The target is a bacterial thioredoxin-dependent peroxiredoxin.

Target sequence: MLNVGDVAPDFELLNDEGNPVKLSDYRGQQVVLFFYPKADTPGCTKQACGFRDNYPIIEAAGATIFGLSPDKPKDLAKWRTKMGFPYHLLADPDHVVADAYDVWGEKSFMGKQYMGIIRSHFVVGPDGRIADIQYNVKPEDSVSRALDFINRD

Starting binder sequence: EEEEELEEEEEEFKKLLKKGKHIEDEEEIKEHFKSFFKKLEKKTIKAKDYEEYIKKQAKLMKKALKENGINNPKLLDVIKSLFIEYILD

Predicted structure:
């Protein structure tokens, strides 16, 4: 389990356009990483749209934001276009980054067990260290808490 | 409003169950219920308290499955998987 102050696990993932995005390229600014189970589902849409609707606040703070899920780049591109997200989504189809952030876990529904993303967000500070963690967070709470954090001070 | 939508969803699901309760092919089961779960997904996104709406949907689905005597393990598993795919995840 990661803690505030830990070095954020680095990664390189394809975004929704098929272009590589490497976390360590973003030193010098705050990076909001939000993890969600699956593109174009109710909770994920509320979370991603909440960040979209508040994007000017994120931009004004000088922060970068990425959403991460196991969906493939092409599916992320469709969802991004459909919903008008001004930020990019990152594809983690083998859940390697989710594992590194300890947000790939066991879930259950009506006695059926399955593995999936535990909805969460992380704020990575300009020094590449984790500055804020909200694990197993509700969509609307993720948005409000991340925004409050990046605008502190 | 949401109560009326839940009743409408329950009735539609029951109709689909009666028509499809003997389907044994996994892909055929998915195709039979796909349109319903896509519609349910859209309604759930619009709900004021989507978590509470999901809990009510799950409860009504469980009740409908029991009332229609659905014992086919594959059908149950596919229906649960569709709910997970479109609604929960």
């Amino acid at each position: 389990m990661l803690n505030v102050g830990d070095v954020a696990p680095d990664f390189e993932l394809l975004n929704d356009e098929g272009n590589p995005v490497k976390l360590s390229d973003y030193r010098g600014q705050q990076v909001v990483l939000f993890f969600y189970p699956k593109a174009d589902t109710p909770g994920c849409t509320k979370q991603a749209c909440g960040f979209r609707d508040n994007y000017p606040i994120i931009e004004a703070a000088g922060a970068t934001i990425f959403g991460l899920s196991p969906d493939k780049p092409k599916d992320l591109a469709k969802w991004r276009t459909k919903m008008g997200f001004p930020y990019h989504l990152l594809a983690d189809p083998d859940h390697v980054v989710a594992d590194a952030y300890d947000v790939w876990g066991e879930k259950s529904f009506m006695g059926k067990q399955y593995m999936g993303i535990i909805r969460s967000h992380f704020v990575v500070g300009p020094d590449g260290r984790i500055a804020d963690i909200q694990y197993n967070v509700k969509p609307e709470d993720s948005v409000s808490r991340a925004l409050d954090f990046i605008n502190r001070d | 409003e949401e109560e009326e939508e839940l009743e409408e969803e329950e009735e539609e699901f029951k109709k689909l169950l009666k028509k499809g309760k003997h389907i044994e092919d996994e892909e055929e089961i998915k195709e039979h219920f796909k349109s319903f779960f896509k519609k349910l997904e859209k309604k759930t996104i619009k709900a004021k308290d989507y978590e509470e709406y999901i809990k009510k949907q799950a409860k009504l689905m469980k009740k409908a499955l029991k009332e229609n005597g659905i014992n086919n393990p594959k059908l149950l598993d596919v229906i649960k998987s569709l709910f997970i795919e479109y609604i929960l995840d």

All structures and changes in binding described here are computed predictions, not measurements.

## Step 1: Position 89

Glutamine in place of the binder's Asp89 is predicted to be neutral. The C-terminal aspartate forms a salt bridge with target Lys107 and hydrogen bonds with Tyr114 and, through its backbone, Thr41. Glutamine gives these up and rests against target Pro37 and Lys38, which suggests that those polar bonds add little net benefit. The mutation is not kept.

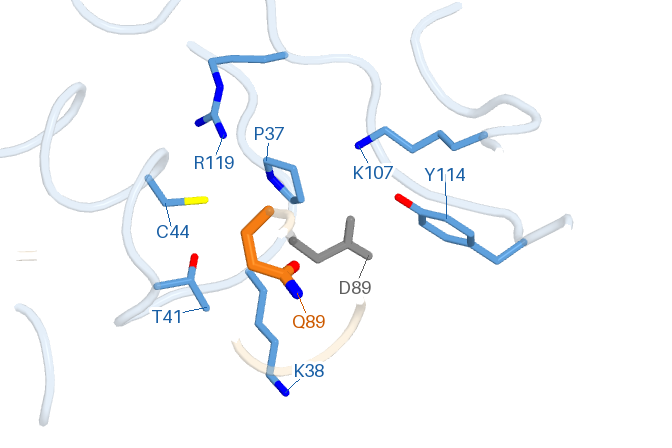
Glutamine (orange) in place of Asp89 (gray), with target residues in blue, including Pro37, Lys38, Lys107 and Tyr114. Throughout, dashed lines are the polar contacts of just the one model drawn; the text goes by what most predictions agree on, which may be fewer bonds.

## Step 2: Positions 65, 87 and 88

Isoleucine in place of Leu65, threonine in place of Ile87 and isoleucine in place of Leu88 bring a large predicted loss and are discarded. Residue 88 still meets target Phe109, and the other two had only glancing contacts. Elsewhere, the binder gains a hydrogen bond to target Lys38 but loses contacts with Pro42, Lys46 and Lys138. All three newcomers are β-branched and may strain their helices, though their effects cannot be separated.

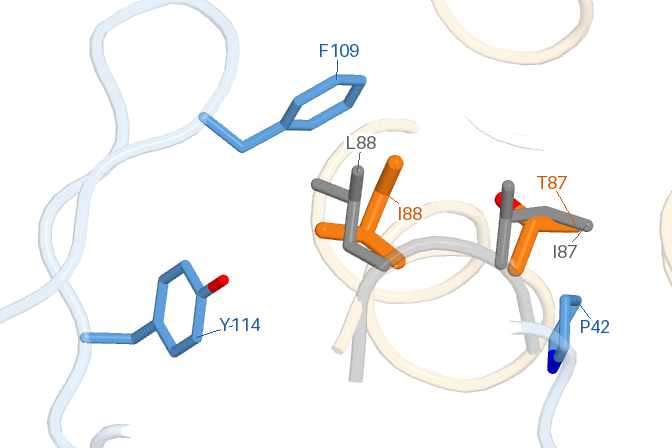
Isoleucine in place of Leu88 and threonine in place of Ile87, with target Pro42, Phe109 and Tyr114.

## Step 3: Position 46

With alanine in place of the binder's Lys46, predicted affinity is essentially unchanged. Neither side chain at this helix 2 position makes lasting contact with the target, so there is probably little to gain or lose. The parent sequence keeps its lysine.

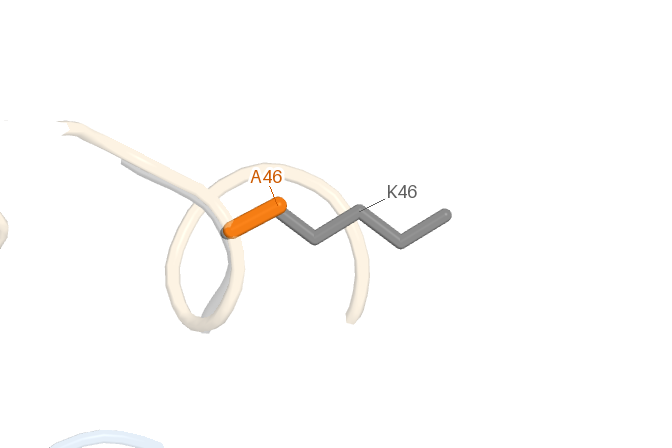
Alanine in place of binder Lys46, with no target residue close enough to show.

## Step 4: Positions 80, 83 and 86

Arginine in place of Lys80, arginine in place of Phe83 and phenylalanine in place of Tyr86 are together predicted to impair binding. These helix 4 positions keep their partners, but binder Met61 and Leu88 both lose touch with target Phe109, among other shifts. A charge at 83 may disturb the nonpolar cluster around that ring, although it is not tested alone. The set is dropped.

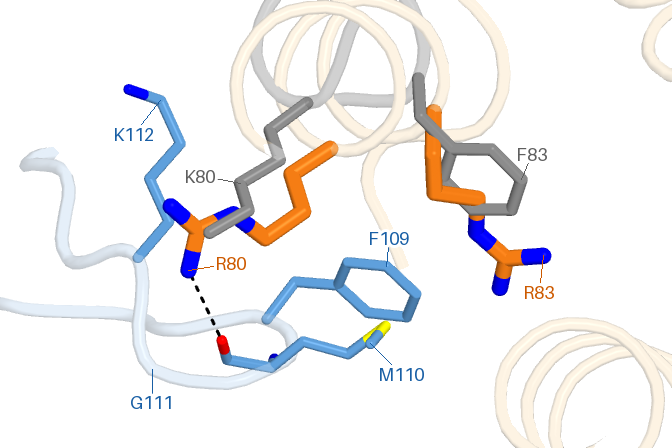
Arginines in place of Lys80 and Phe83, beside target Phe109, Met110 and Lys112.

## Step 5: Position 77

Glycine in place of Asp77 is predicted to be deleterious. The aspartate, on binder helix 4, pairs with the positive charge of target Lys112, which glycine scarcely reaches. Both the missing salt bridge and glycine's tendency to loosen helices could contribute. Asp77 stays.

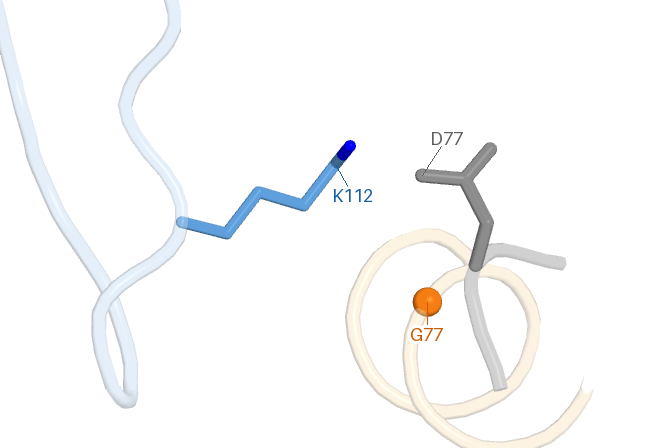
Glycine in place of Asp77, near target Lys112.

## Step 6: Position 61

With arginine in place of Met61, predicted affinity falls sharply. Methionine extends from binder helix 3 to target Phe109, whereas arginine finds no stable partner on the target. A long, charged side chain probably fits poorly among the hydrophobic groups surrounding that ring. The parent sequence is retained.

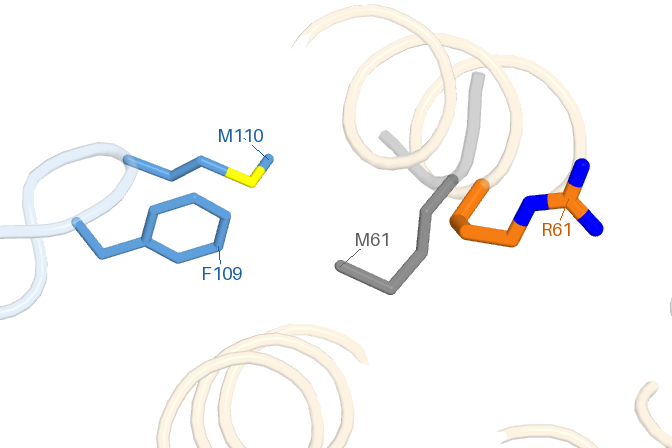
Arginine in place of Met61, with target Phe109 and Met110.

## Step 7: Position 80

Leucine in place of Lys80 makes little difference to predicted binding and is not adopted. Like lysine, it lies against target Phe109, Met110 and Lys112, but it cannot hydrogen-bond to the Met110 backbone. This suggests that lysine's hydrocarbon stem does much of the work here, and that another aliphatic side chain can stand in for it.

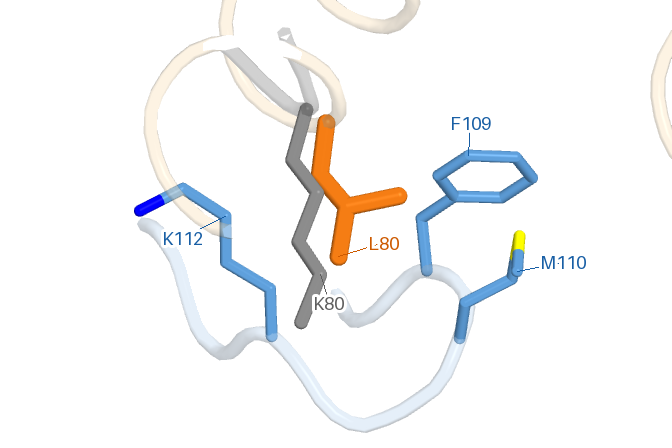
Leucine in place of Lys80, beside target Phe109, Met110 and Lys112.

## Step 8: Positions 65, 80 and 89

Tyrosine in place of Leu65, asparagine in place of Lys80 and tyrosine in place of Asp89 give a predicted loss. Residue 65 still only grazes target Met110. The shorter Asn80 loses target Lys112 and the hydrogen bond to Met110, while Tyr89 lacks the polar bonds to target Lys107 and Tyr114. Binder Met61 also parts from target Phe109. Several small costs may be adding up, and none of these mutations is kept.

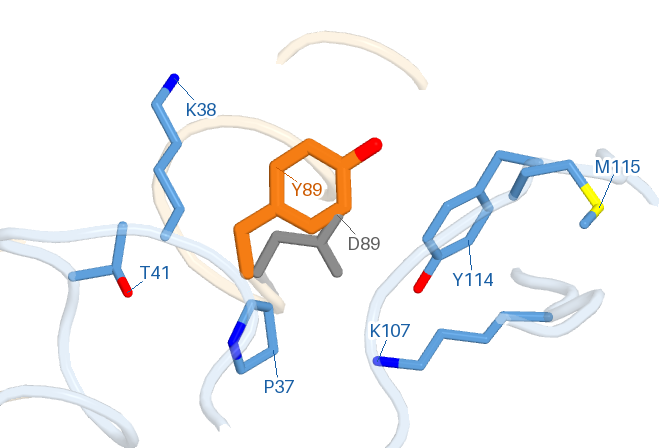
Tyrosine in place of Asp89, with target Pro37, Lys38, Lys107 and Tyr114.

## Step 9: Position 41

Glutamine in place of Glu41 is predicted to improve binding. The glutamate, on binder helix 2, leans on target Pro42; glutamine instead hydrogen-bonds to the backbone of target Asp40. An amide can donate a hydrogen bond where a carboxylate cannot, and it removes a negative charge near an acidic residue. These advantages appear to outweigh two losses: binder Ala47's backbone hydrogen bond to target Lys46, and binder Glu85's salt bridge with target Lys38. Gln41 joins the parent sequence.

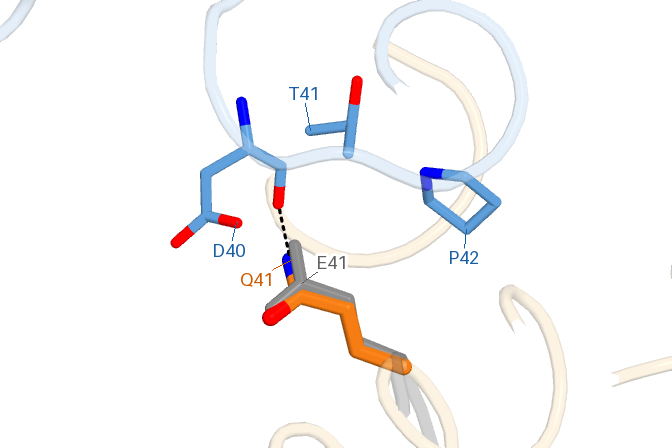
Glutamine in place of Glu41, beside target Asp40, Thr41 and Pro42.

## Step 10: Positions 45, 51 and 84

Glutamate in place of Ile45, tyrosine in place of Glu51 and asparagine in place of Ile84 are predicted to be strongly deleterious. In the parent sequence, Ile45 covers target Thr41 and Pro42, Glu51 pairs with target Lys138, and Ile84 sits against target Phe109, Lys112 and Tyr114. The variant cannot be placed reliably on the target, so its contacts are unknown. Making two hydrophobic contact residues polar is a plausible cause, and the set is discarded.

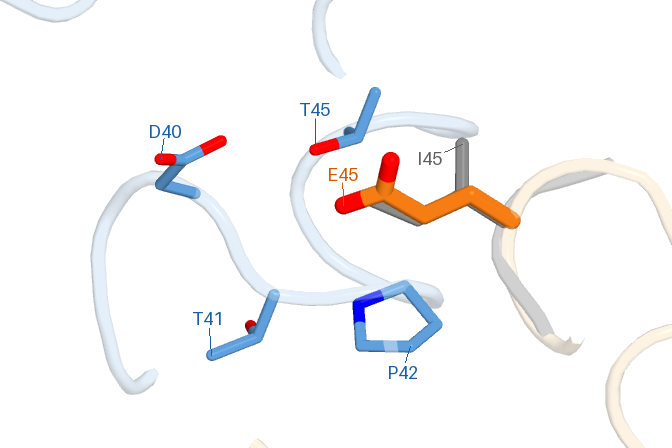
Glutamate in place of Ile45, overlaid on the parent's pose near target Thr41, Pro42 and Thr45.

## Step 11: Positions 58, 61 and 89

Valine in place of Ala58, asparagine in place of Met61 and glutamate in place of Asp89 are predicted to be neutral overall. Residue 58 stays on target Phe109, while residue 61 lets go. Glu89 preserves aspartate's polar bonds and adds backbone hydrogen bonds to target Gly43, Cys44 and Arg119. Gains may offset a loss, or arginine's penalty in step 6 may owe more to its charge and size than to the missing methionine. The parent sequence stands.

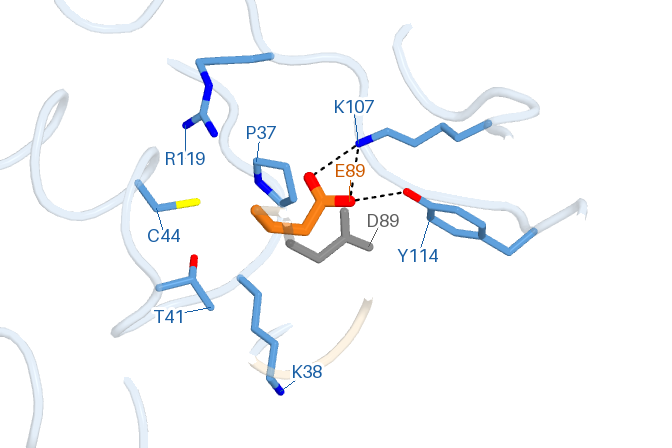
Glutamate in place of Asp89, with target Thr41, Cys44, Lys107, Tyr114 and Arg119.

## Step 12: Position 26

Lysine in place of Glu26 leaves predicted affinity about level. Neither residue engages the target from this part of binder helix 2, which probably explains why even a charge reversal goes unnoticed. The mutation is not carried forward.

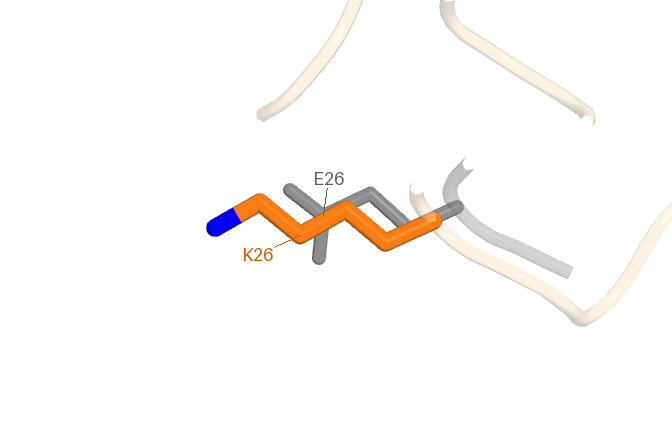
Lysine in place of Glu26, with no target residue near enough to draw.

## Step 13: Positions 45, 62 and 83

With leucine in place of Ile45, arginine in place of Lys62 and tyrosine in place of Phe83, predicted affinity falls. Leu45 keeps target Pro42 but shifts from Thr41 toward Thr45 and Lys46. Residues 62 and 83 still meet target Met110 and Phe109, respectively. However, binder Met61 slips off target Phe109, and binder Asp89 no longer packs against target Tyr114. Even conservative changes seem able to upset the fit when combined, and these are dropped.

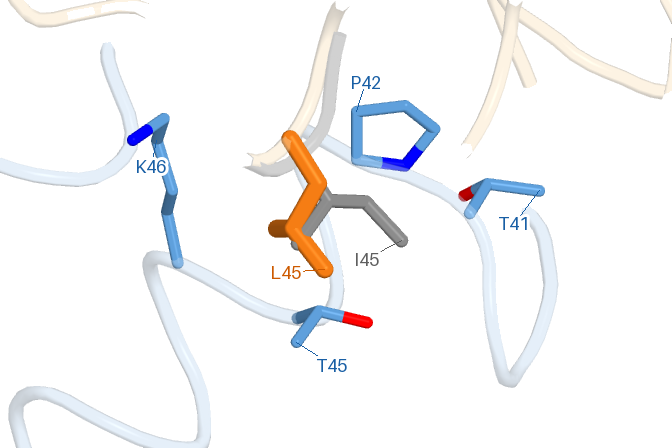
Leucine in place of Ile45, beside target Thr41, Pro42, Thr45 and Lys46.

## Step 14: Positions 23, 58 and 89

Lysine in place of Ile23, isoleucine in place of Ala58 and glutamine in place of Asp89 yield a predicted gain. Loop residue 23 has no lasting target contact before or after. Gln89 gives up the polar bonds to target Lys107 and Tyr114, but lies against Pro37, Lys38 and Tyr114 and keeps its backbone bond to Thr41. Ile58 offers target Phe109 more nonpolar surface than alanine did. Since Gln89 alone was neutral in step 1, Ile58 is a plausible contributor, but no variant isolates it. All three enter the parent sequence.

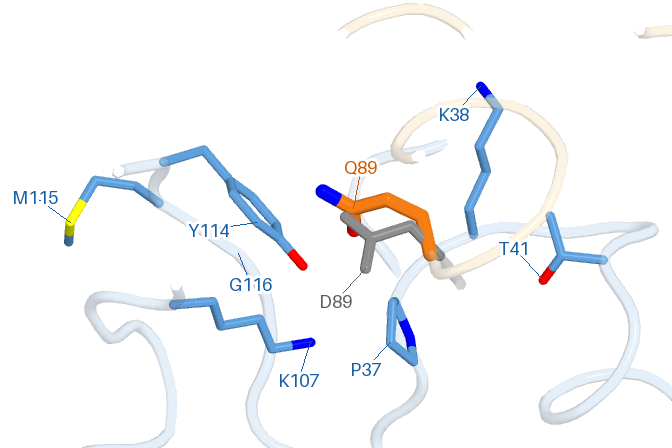
Glutamine in place of Asp89, with target Pro37, Lys38, Thr41, Lys107 and Tyr114.

## Step 15: Position 50

Glutamate in place of Tyr50 is predicted to impair binding severely. The tyrosine, on binder helix 3, spreads across target Pro42, Gly43 and Lys46; with glutamate, no dependable bound arrangement emerges. A smaller, charged side chain presumably cannot replace a broad ring lying over proline and glycine, even with a lysine nearby. Tyr50 stays.

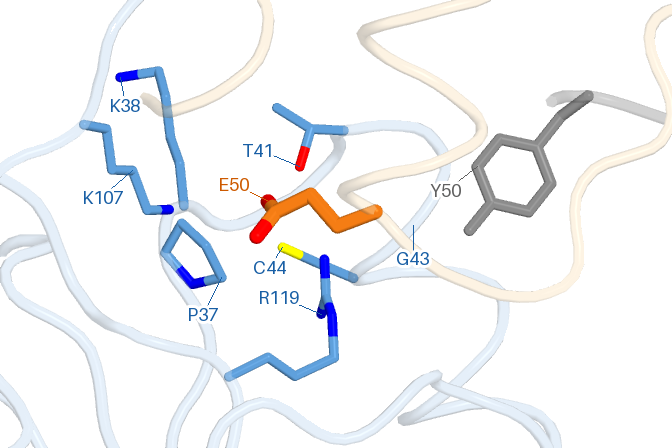
Glutamate in place of Tyr50, overlaid on the parent's pose, with target residues including Thr41, Gly43 and Cys44.

## The resulting design

The best design comes from step 14. It carries lysine in place of Ile23, glutamine in place of Glu41, isoleucine in place of Ala58 and glutamine in place of Asp89. Its predicted gain over the start is large, and its interface is modelled with confidence.

Final binder sequence: EEEEELEEEEEEFKKLLKKGKHKEDEEEIKEHFKSFFKKLQKKTIKAKDYEEYIKKQIKLMKKALKENGINNPKLLDVIKSLFIEYILQ

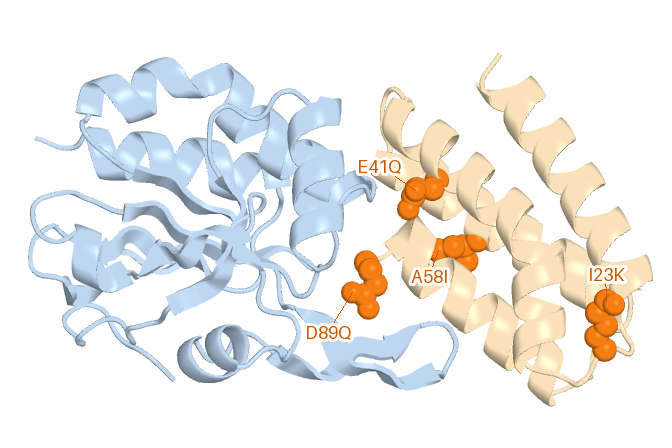
The final complex, with the target in pale blue, the binder in pale orange and side chains that differ from the start as orange spheres.

## What this target wants from a binder

The predictions favor hydrophobic cover for two target patches. Around target Pro42, binder Thr44, Ile45 and Tyr50 supply the packing, with an aliphatic side chain retained at 45 and tyrosine strongly preferred to glutamate at 50. Beside them, a neutral amide at 41 suits the target's Asp40 backbone better than an acid does.

The second patch centres on target Phe109, enclosed by binder Ile58, Met61, Phe83, Ile84 and Leu88. Nonpolar side chains are favored here, along with an aliphatic stretch at 80, from either lysine or leucine. At the rim, binder Lys62 lies against target Met110, and an acid at 77 pairs with target Lys112. The binder's terminal position 89 accepts an acid or an amide, and the single mutations at its noncontacting positions 26 and 46 matter little.

The predictions argue against arginine in the cluster around target Phe109, glutamate at binder position 50 and glycine at 77. Less certainly, because the mutations come in groups, they also disfavor polar residues at 45 and 84 and reshaping the side chains at 65, 87 and 88.